User: The binder covers a surface of helices and an exposed strand on an aminopeptidase from Clostridia.

The target is: MSDVRLDKLADILVNYSAQVKAGDFVYIECSEAALPWMKAVAREAVKAGGHVEYHLTSADVEETLIKYASEEQLKEERFMKKNVLERADVWISAWGGRNTRTLSNIPGDKLKANVQGASSWRKVPIIEKIRARDSHLRAISCRFF

The starting minibinder is: QDDLDFSMRATVYSDGKKTTLELYSDDGDVVVKVRIVDDDGDVEEEEYESEDAEAAADKVFDLAKDWFKEQYKKADKKDPIYIDIEFSFQ

The predicted pose of the binder on its target:
Amino acid sequence: MSDVRLDKLADILVNYSAQVKAGDFVYIECSEAALPWMKAVAREAVKAGGHVEYHLTSADVEETLIKYASEEQLKEERFMKKNVLERADVWISAWGGRNTRTLSNIPGDKLKANVQGASSWRKVPIIEKIRARDSHLRAISCRFF
Amino acid sequence: QDDLDFSMRATVYSDGKKTTLELYSDDGDVVVKVRIVDDDGDVEEEEYESEDAEAAADKVFDLAKDWFKEQYKKADKKDPIYIDIEFSFQ
């Protein structure tokens, strides 16, 4: 995606989809492949007066951690993401590119333990978790293909 | 050939309701098709023919902006808003 179109998309996401306001805490996350997207979104969010925090994810690092960690380690709740999302007014995330990561040969108990450790903020149940918190969080999830 | 750089499906969840906007190119990337599905499952469809792929992409952005503005006019301020956006380009 060209820089001009990234700027237009960021304008939509920040000013129309999320309607970031001055003083909002804005959490932005994406995979490494979407870094140019994150820069454009962060710029628009700061211009709108938001307090921006960000995080880059890596599927390769995640796969490595799952492969070598014990079930006990994987069950441990992911502290950083839980805390950031409890404080955020706006959450804008993207994950892009072809998802070709393979979890073959990972024992089912480790996959289950990993889901438990990430359970606070897994995307599939996110609407229920937002409503259970009785919060005005505006959550934007983007997928690049 | 110029591909449409912005093809989008956006779903807004608010007030226990789900509304979907689909924007995509067709016919060599100069036609923008719009499909809006409301919470009752009612469908509105429109098409716009543009001069070229760049104009079609600009139309997609303009339609998205107008649509989001309308969703916020309808939203109950007490409910959280979740927006799921899928977009692609080739």

How do they fit together?

Reply: Binder strand 5 pairs with the target's strand from A139 to F145, while binder helix 1 lies along the target helix bearing K8, D11, I12 and Y16. Every structure and binding verdict here is computed, not measured. The best design so far serves as each round's baseline.

User: Which way does binding move with D5F+K65P+K69R?

Reply: Downward: predicted binding deteriorates. In binder helix 1, P65 still touches the target's I12 and Y16 but loses lysine's salt bridge to D11, and proline may also strain the helix. Binder R69 keeps the contact with target Y16, while loop position 5 has no lasting partner before or after.

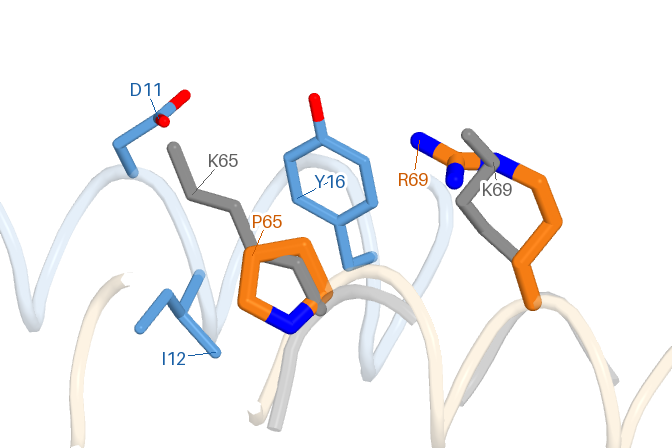
K65P+K69R is shown by target D11, I12 and Y16, with old side chains gray, new ones orange and target residues blue. Dashes in these pictures mark polar contacts in a single prediction; a bond that most other predictions lack is treated as absent in the text.

User: I'm considering ordering F68Y+E86L. Does it bind better or worse than the baseline?

Reply: Worse; predicted binding drops. Binder Y68 adds a hydrogen bond to target S17, but L86, on the pairing strand, rests against target R143 without the former salt bridge. Backbone pairing with target A139 also loosens. These losses may outweigh the new bond.

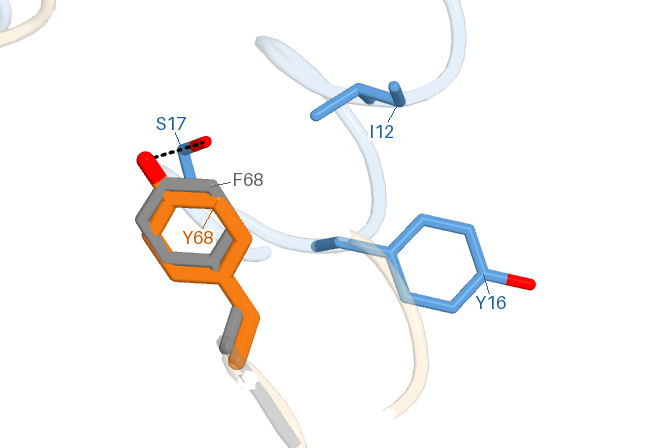
F68Y is shown with target I12, Y16 and S17.

User: I need something at least as good as the baseline. Does A10L+F68K+I85A clear that bar?

Reply: No, it is predicted to fall far short, with no reliable placement on the target. Binder F68 normally covers target I12 and Y16, and binder I85 meets target I140 and C142, so lost hydrophobic packing is a plausible cause. Binder A10, in strand 1, has no regular contact to lose.

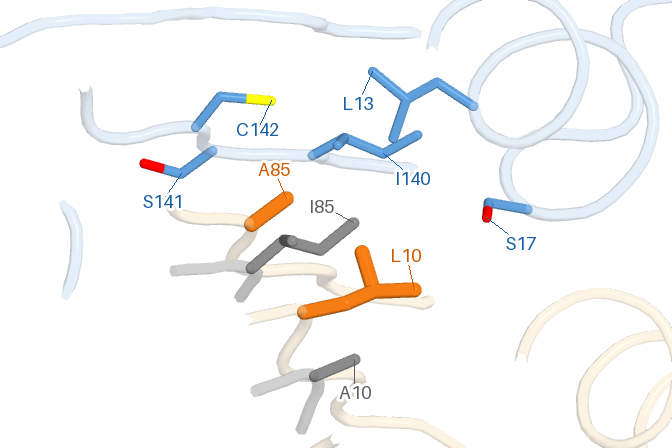
I85A+A10L is shown with target L13, S17, I140 and C142.

User: What do you predict for complex formation with Y13W+A64S+F68R?

Reply: It is predicted to be strongly disfavoured, and the new contacts are too uncertain to read. In the baseline, binder Y13 meets target I127 and binder A64 grazes target I12. Putting a charge in binder F68's largely nonpolar site may hurt, though that swap isn't isolated.

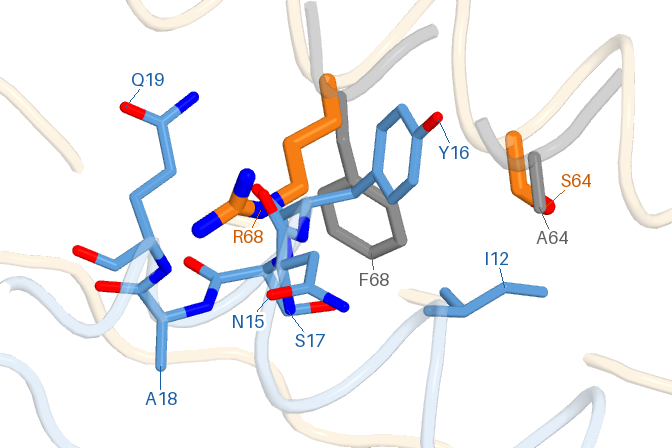
F68R+A64S is overlaid on the baseline pose near target I12, Y16 and S17.

User: Say we engineer in F6R+K65L+I81V. Gain, loss or no real change?

Reply: A large predicted loss. Binder L65 cannot form the salt bridge to target D11, and nearby binder F61 leaves target K8 and I12, suggesting a poorly seated helix. Binder V81 keeps its backbone bond to target A139 and adds contact with R138; binder loop position 6 stays unengaged.

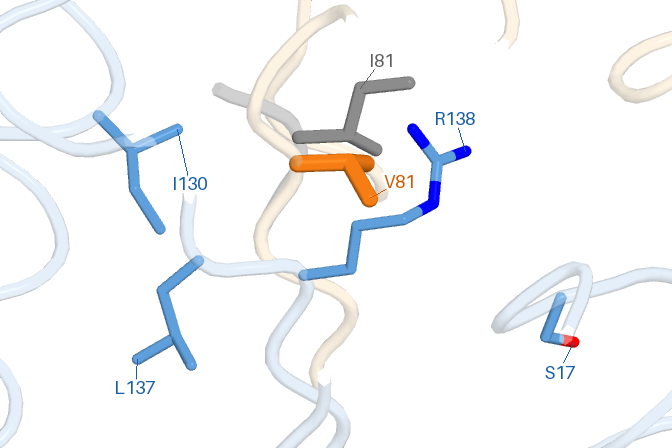
I81V is shown with target S17, I130, L137 and R138.

User: What does D84E+F89I do to the strength of the complex?

Reply: Nothing notable in the prediction, so neither swap is kept. Either acid at binder position 84 only brushes target S141. Binder loop position 89 trades target M1 for R5 and L6, apparently an even exchange.

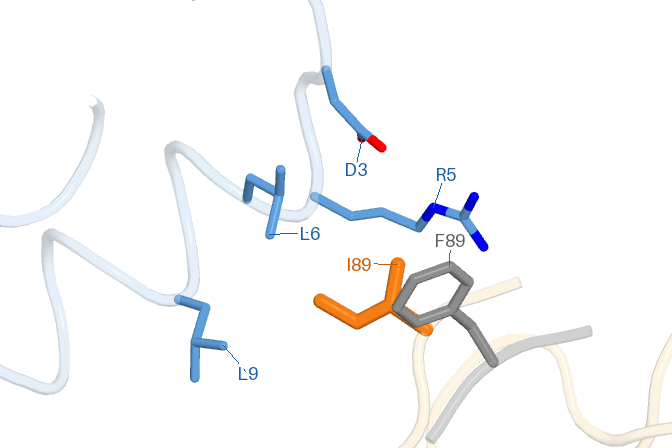
F89I is shown by target R5, L6 and L9, with the old binder overlaid on the new pose.

User: Does K77P+I81V move binding up or down?

Reply: Neither way, as modelled, and the baseline stands. The binder loop gains a backbone hydrogen bond from P77 to target H136, without evident benefit. Binder V81 preserves the bond to target A139, which uses only the backbone.

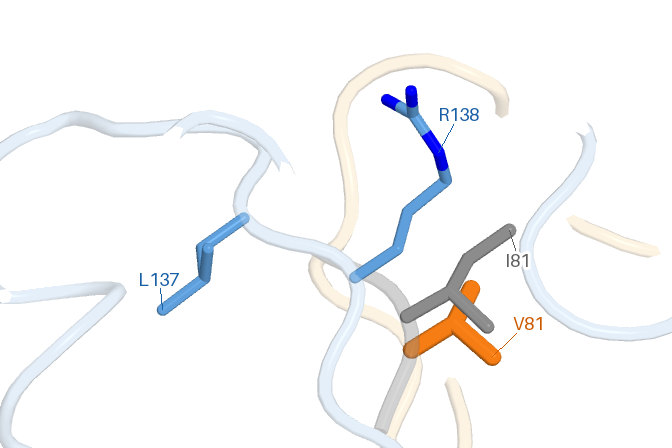
I81V is shown beside target L137 and R138.

User: If I order K65Q+K78T, should I expect better or worse binding?

Reply: Worse; computed binding drops. Neutral binder Q65 retains target Y16 but loses both the D11 salt bridge and the I12 contact. Binder loop position 78 gives up only a glancing touch on target H136, so the helix swap seems the likelier cause.

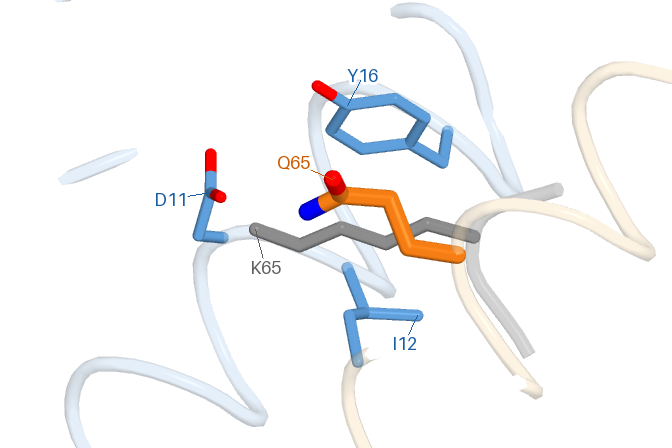
K65Q is shown with target D11, I12 and Y16.

User: Does A64K+Y82R+S88E at least match the baseline?

Reply: No, it falls far below in the prediction, and no dependable binding arrangement emerges. Binder Y82 normally lies against target I126, I127 and A139, a greasy patch that probably suits arginine poorly. The other swaps add charges where the binder skims target I12 and F145, and may share the blame.

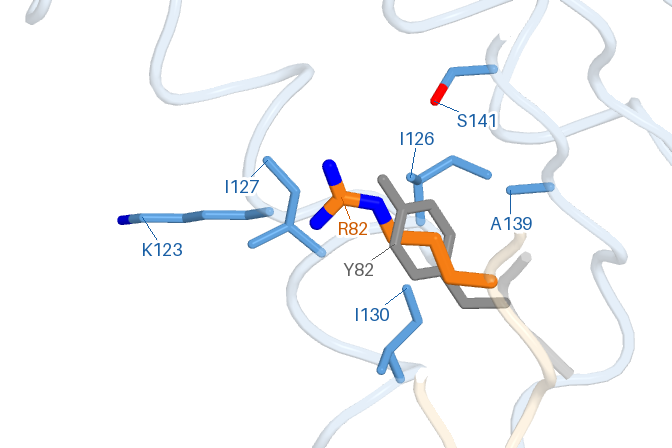
Y82R is shown with target K123, I126, I127 and A139.

User: How should F6E+K69F affect complex formation?

Reply: It is predicted to be disfavoured. Binder loop residue E6 gains a salt bridge to target R5, but binder F69 loses the contact lysine makes with target Y16. An exposed salt bridge may be too little compensation for that packing.

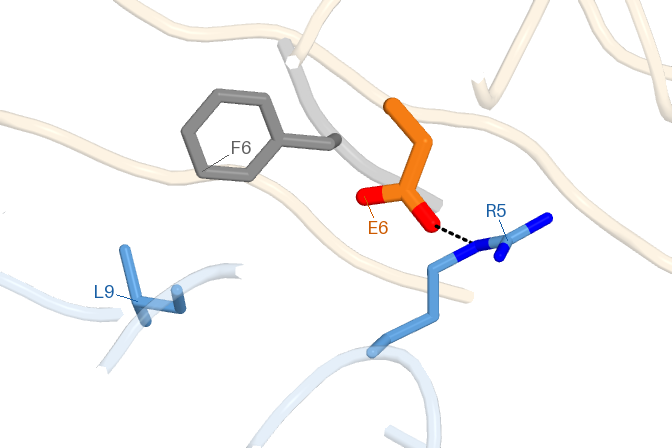
F6E is shown with target R5 and L9.

User: Suppose we build F61W+K65Y+P80S. Is that a gain, a loss or neither?

Reply: A large computed loss, with a shifted pose. Binder W61 loses target K8 and I12, while binder Y65 replaces the salt bridge to target D11 with a hydrogen bond. Binder S80 gives up proline's contacts with target I130 and R131. The bulkier rings may displace the helix.

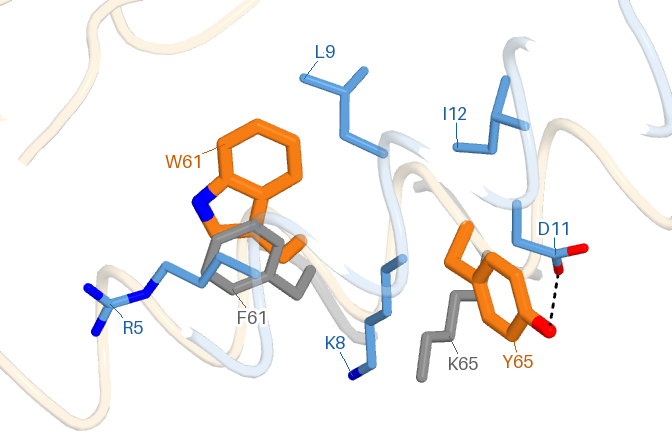
K65Y+F61W is shown by target K8, D11 and I12, with the old binder overlaid on the new pose.

User: How does I81V+Y82F+F87K change the complex's strength?

Reply: It weakens the modelled complex. All these swaps lie on the binder's pairing strand. K87 loses phenylalanine's packing with target M1, C142 and F144, plus the backbone bond to F145. Binder V81 loses its bond to target A139, and binder F82 trades target I126 and S141 for K123. The pairing may be fraying at both ends.

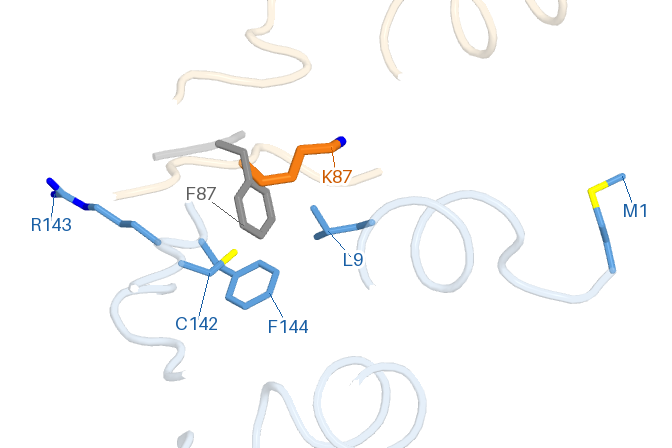
F87K is shown with target M1, L9, C142 and F144.

User: In which direction does K69N+P80I take binding?

Reply: Upward: predicted binding improves, and this becomes the baseline. Binder N69 still meets target Y16, whereas I80 in the binder loop lets go of target I130 and R131. Neighbouring binder I81 now nestles against that patch, giving up its backbone bond to target A139, and binder Y13 hydrogen-bonds to target K123. The benefit may therefore be indirect.

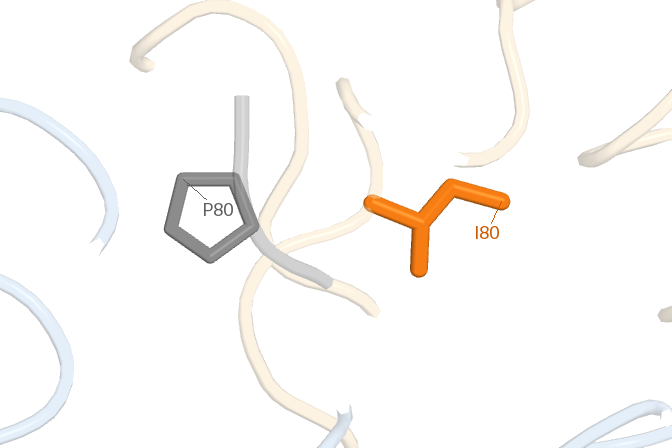
P80I is shown with the old binder overlaid on the new pose and no target residue near enough to draw.

User: Would L4D+F61K+I81L be a better or worse binder to order?

Reply: Much worse, by prediction. Binder K61 loses the ring's contacts with target R5 and K8 and takes over target D11 from binder K65. Binder L81 regains the bond to target A139 but loses I127 and R131, while binder position 4 stops grazing target R5. Reduced packing may explain the drop.

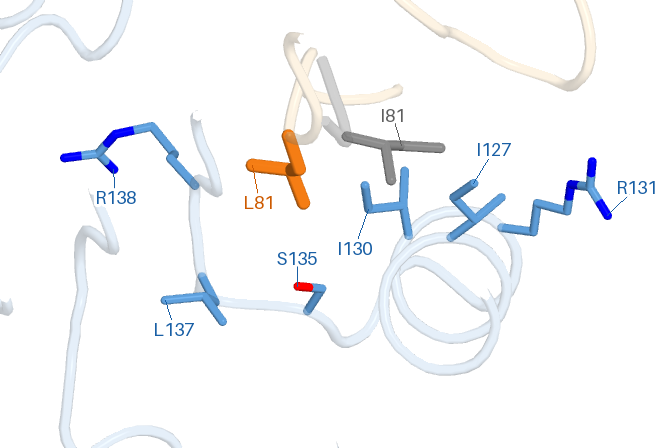
I81L is shown with target I127, I130 and R131.

User: Is D3N+Y72H at least as good as the baseline?

Reply: Yes, it is predicted to match it, though it isn't carried forward. In the binder helix, H72 preserves tyrosine's contact with target Q19 and hydrogen bond to the S17 backbone, adding one to the Y16 backbone. Binder loop position 3 remains uninvolved.

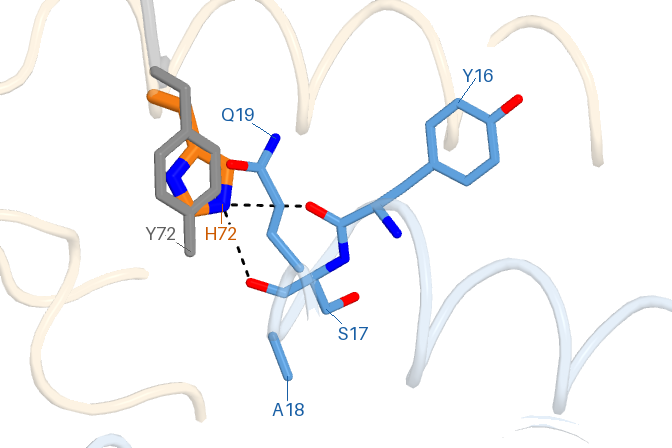
Y72H is shown with target Y16, S17 and Q19.

User: What is the forecast for complex formation with D58P+K65Y+F68Y?

Reply: It is predicted to be heavily disfavoured, with no trustworthy pose. The swaps remove the binder helix's charged partners for target K8 and D11 and add a hydroxyl near target S17. Proline might also distort the helix, but these effects can't be separated.

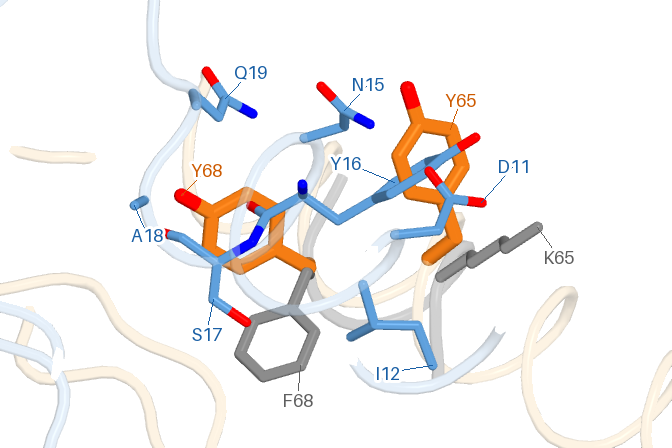
K65Y+F68Y is overlaid on the baseline pose near target D11, I12, Y16 and S17.

User: Say we introduce Q71M+D84E. Does binding gain or lose?

Reply: No real change is expected, so the baseline stays. Binder helix position 71 makes no lasting contact either way. Binder E84 loses aspartate's salt bridge to target K123, perhaps offset by restored pairing with target A139 and by binder I85 reaching target L13.

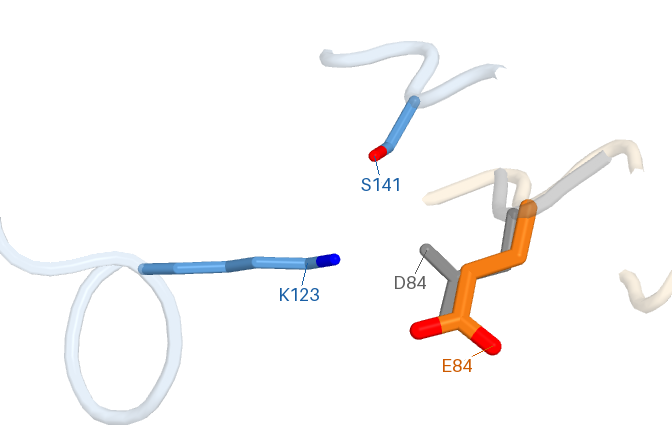
D84E is shown with target K123 and S141.

User: What happens to the complex's strength with L4G+F68L+Y72H?

Reply: It strengthens in the prediction, and these swaps join the baseline. Binder L68 keeps target Y16 but releases I12 and S17, while binder M8 comes to rest on target I12. Binder H72 again bonds to the target backbone, and G4 drops a faint touch on target R5. Binder Y82 and D84 gain hydrogen bonds to target S141. Since Y72H changes little alongside D3N, the other swaps or the combination may be responsible.

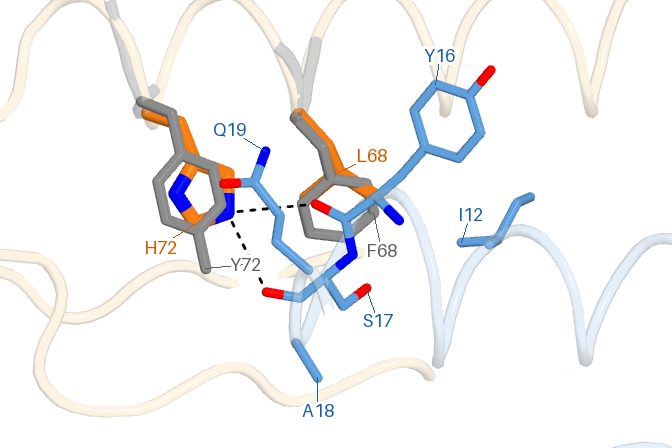
Y72H+F68L is shown with target I12, Y16, S17 and Q19.

User: Which way does D3F+I81W shift binding?

Reply: Downward: modelled binding deteriorates. Binder W81 keeps target R131 and recovers the A139 backbone bond, but loses I127 and I130, suggesting the large ring fits poorly. The side-chain hydrogen bonds to target S141 also vanish, and binder position 3 still finds no partner.

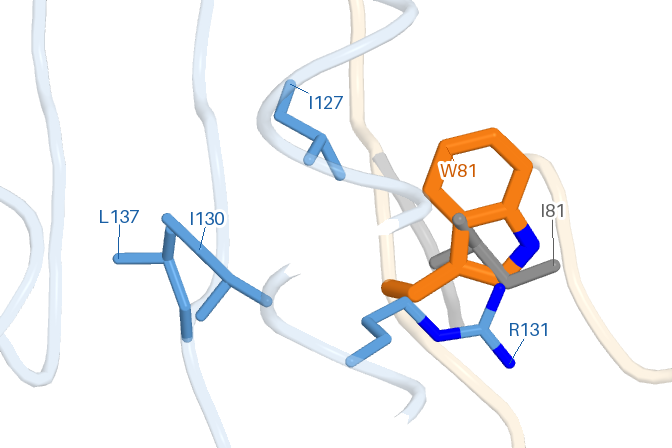
I81W is shown with target I127, I130, R131 and L137.

User: Which design comes out best overall?

Reply: The one carrying L4G+F68L+K69N+Y72H+P80I, which has a confidently modelled interface and is predicted to bind far better than the start.

Its sequence is: QDDGDFSMRATVYSDGKKTTLELYSDDGDVVVKVRIVDDDGDVEEEEYESEDAEAAADKVFDLAKDWLNEQHKKADKKDIIYIDIEFSFQ

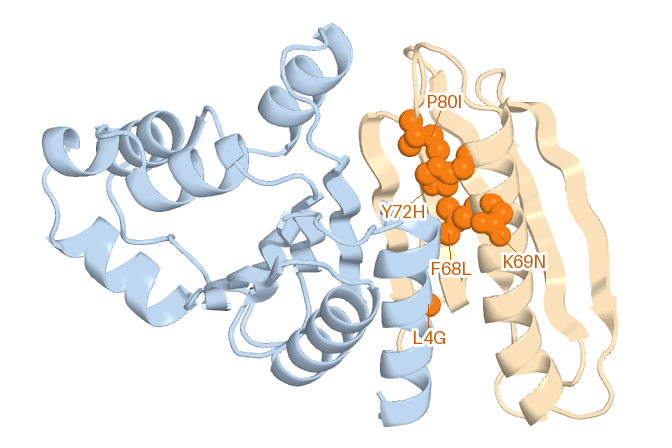
The whole final complex shows the target in pale blue and the binder in pale orange, with side chains that differ from the start as orange spheres.

User: So what does this target want from a binder?

Reply: The predictions favor a paired binder strand with hydrophobic I83, I85 and F87, and with I81 against target I127 and I130. They also favor keeping binder Y82's ring on target I127 and an acid at binder position 86 opposite target R143.

On the binder helix, they favor D58 facing target K8, F61 over target I12, and K65, whose charge meets target D11 while its carbon chain covers I12 and Y16. Binder position 68 suits nonpolar leucine or phenylalanine, and 72 suits histidine or tyrosine, which can bond to the target backbone.

Because the swaps come in groups, individual roles remain inferences. Still, the predictions argue against replacing binder K65, putting tryptophan at 61 or 81, or placing positive charges at the packing positions 61, 68, 82 and 87.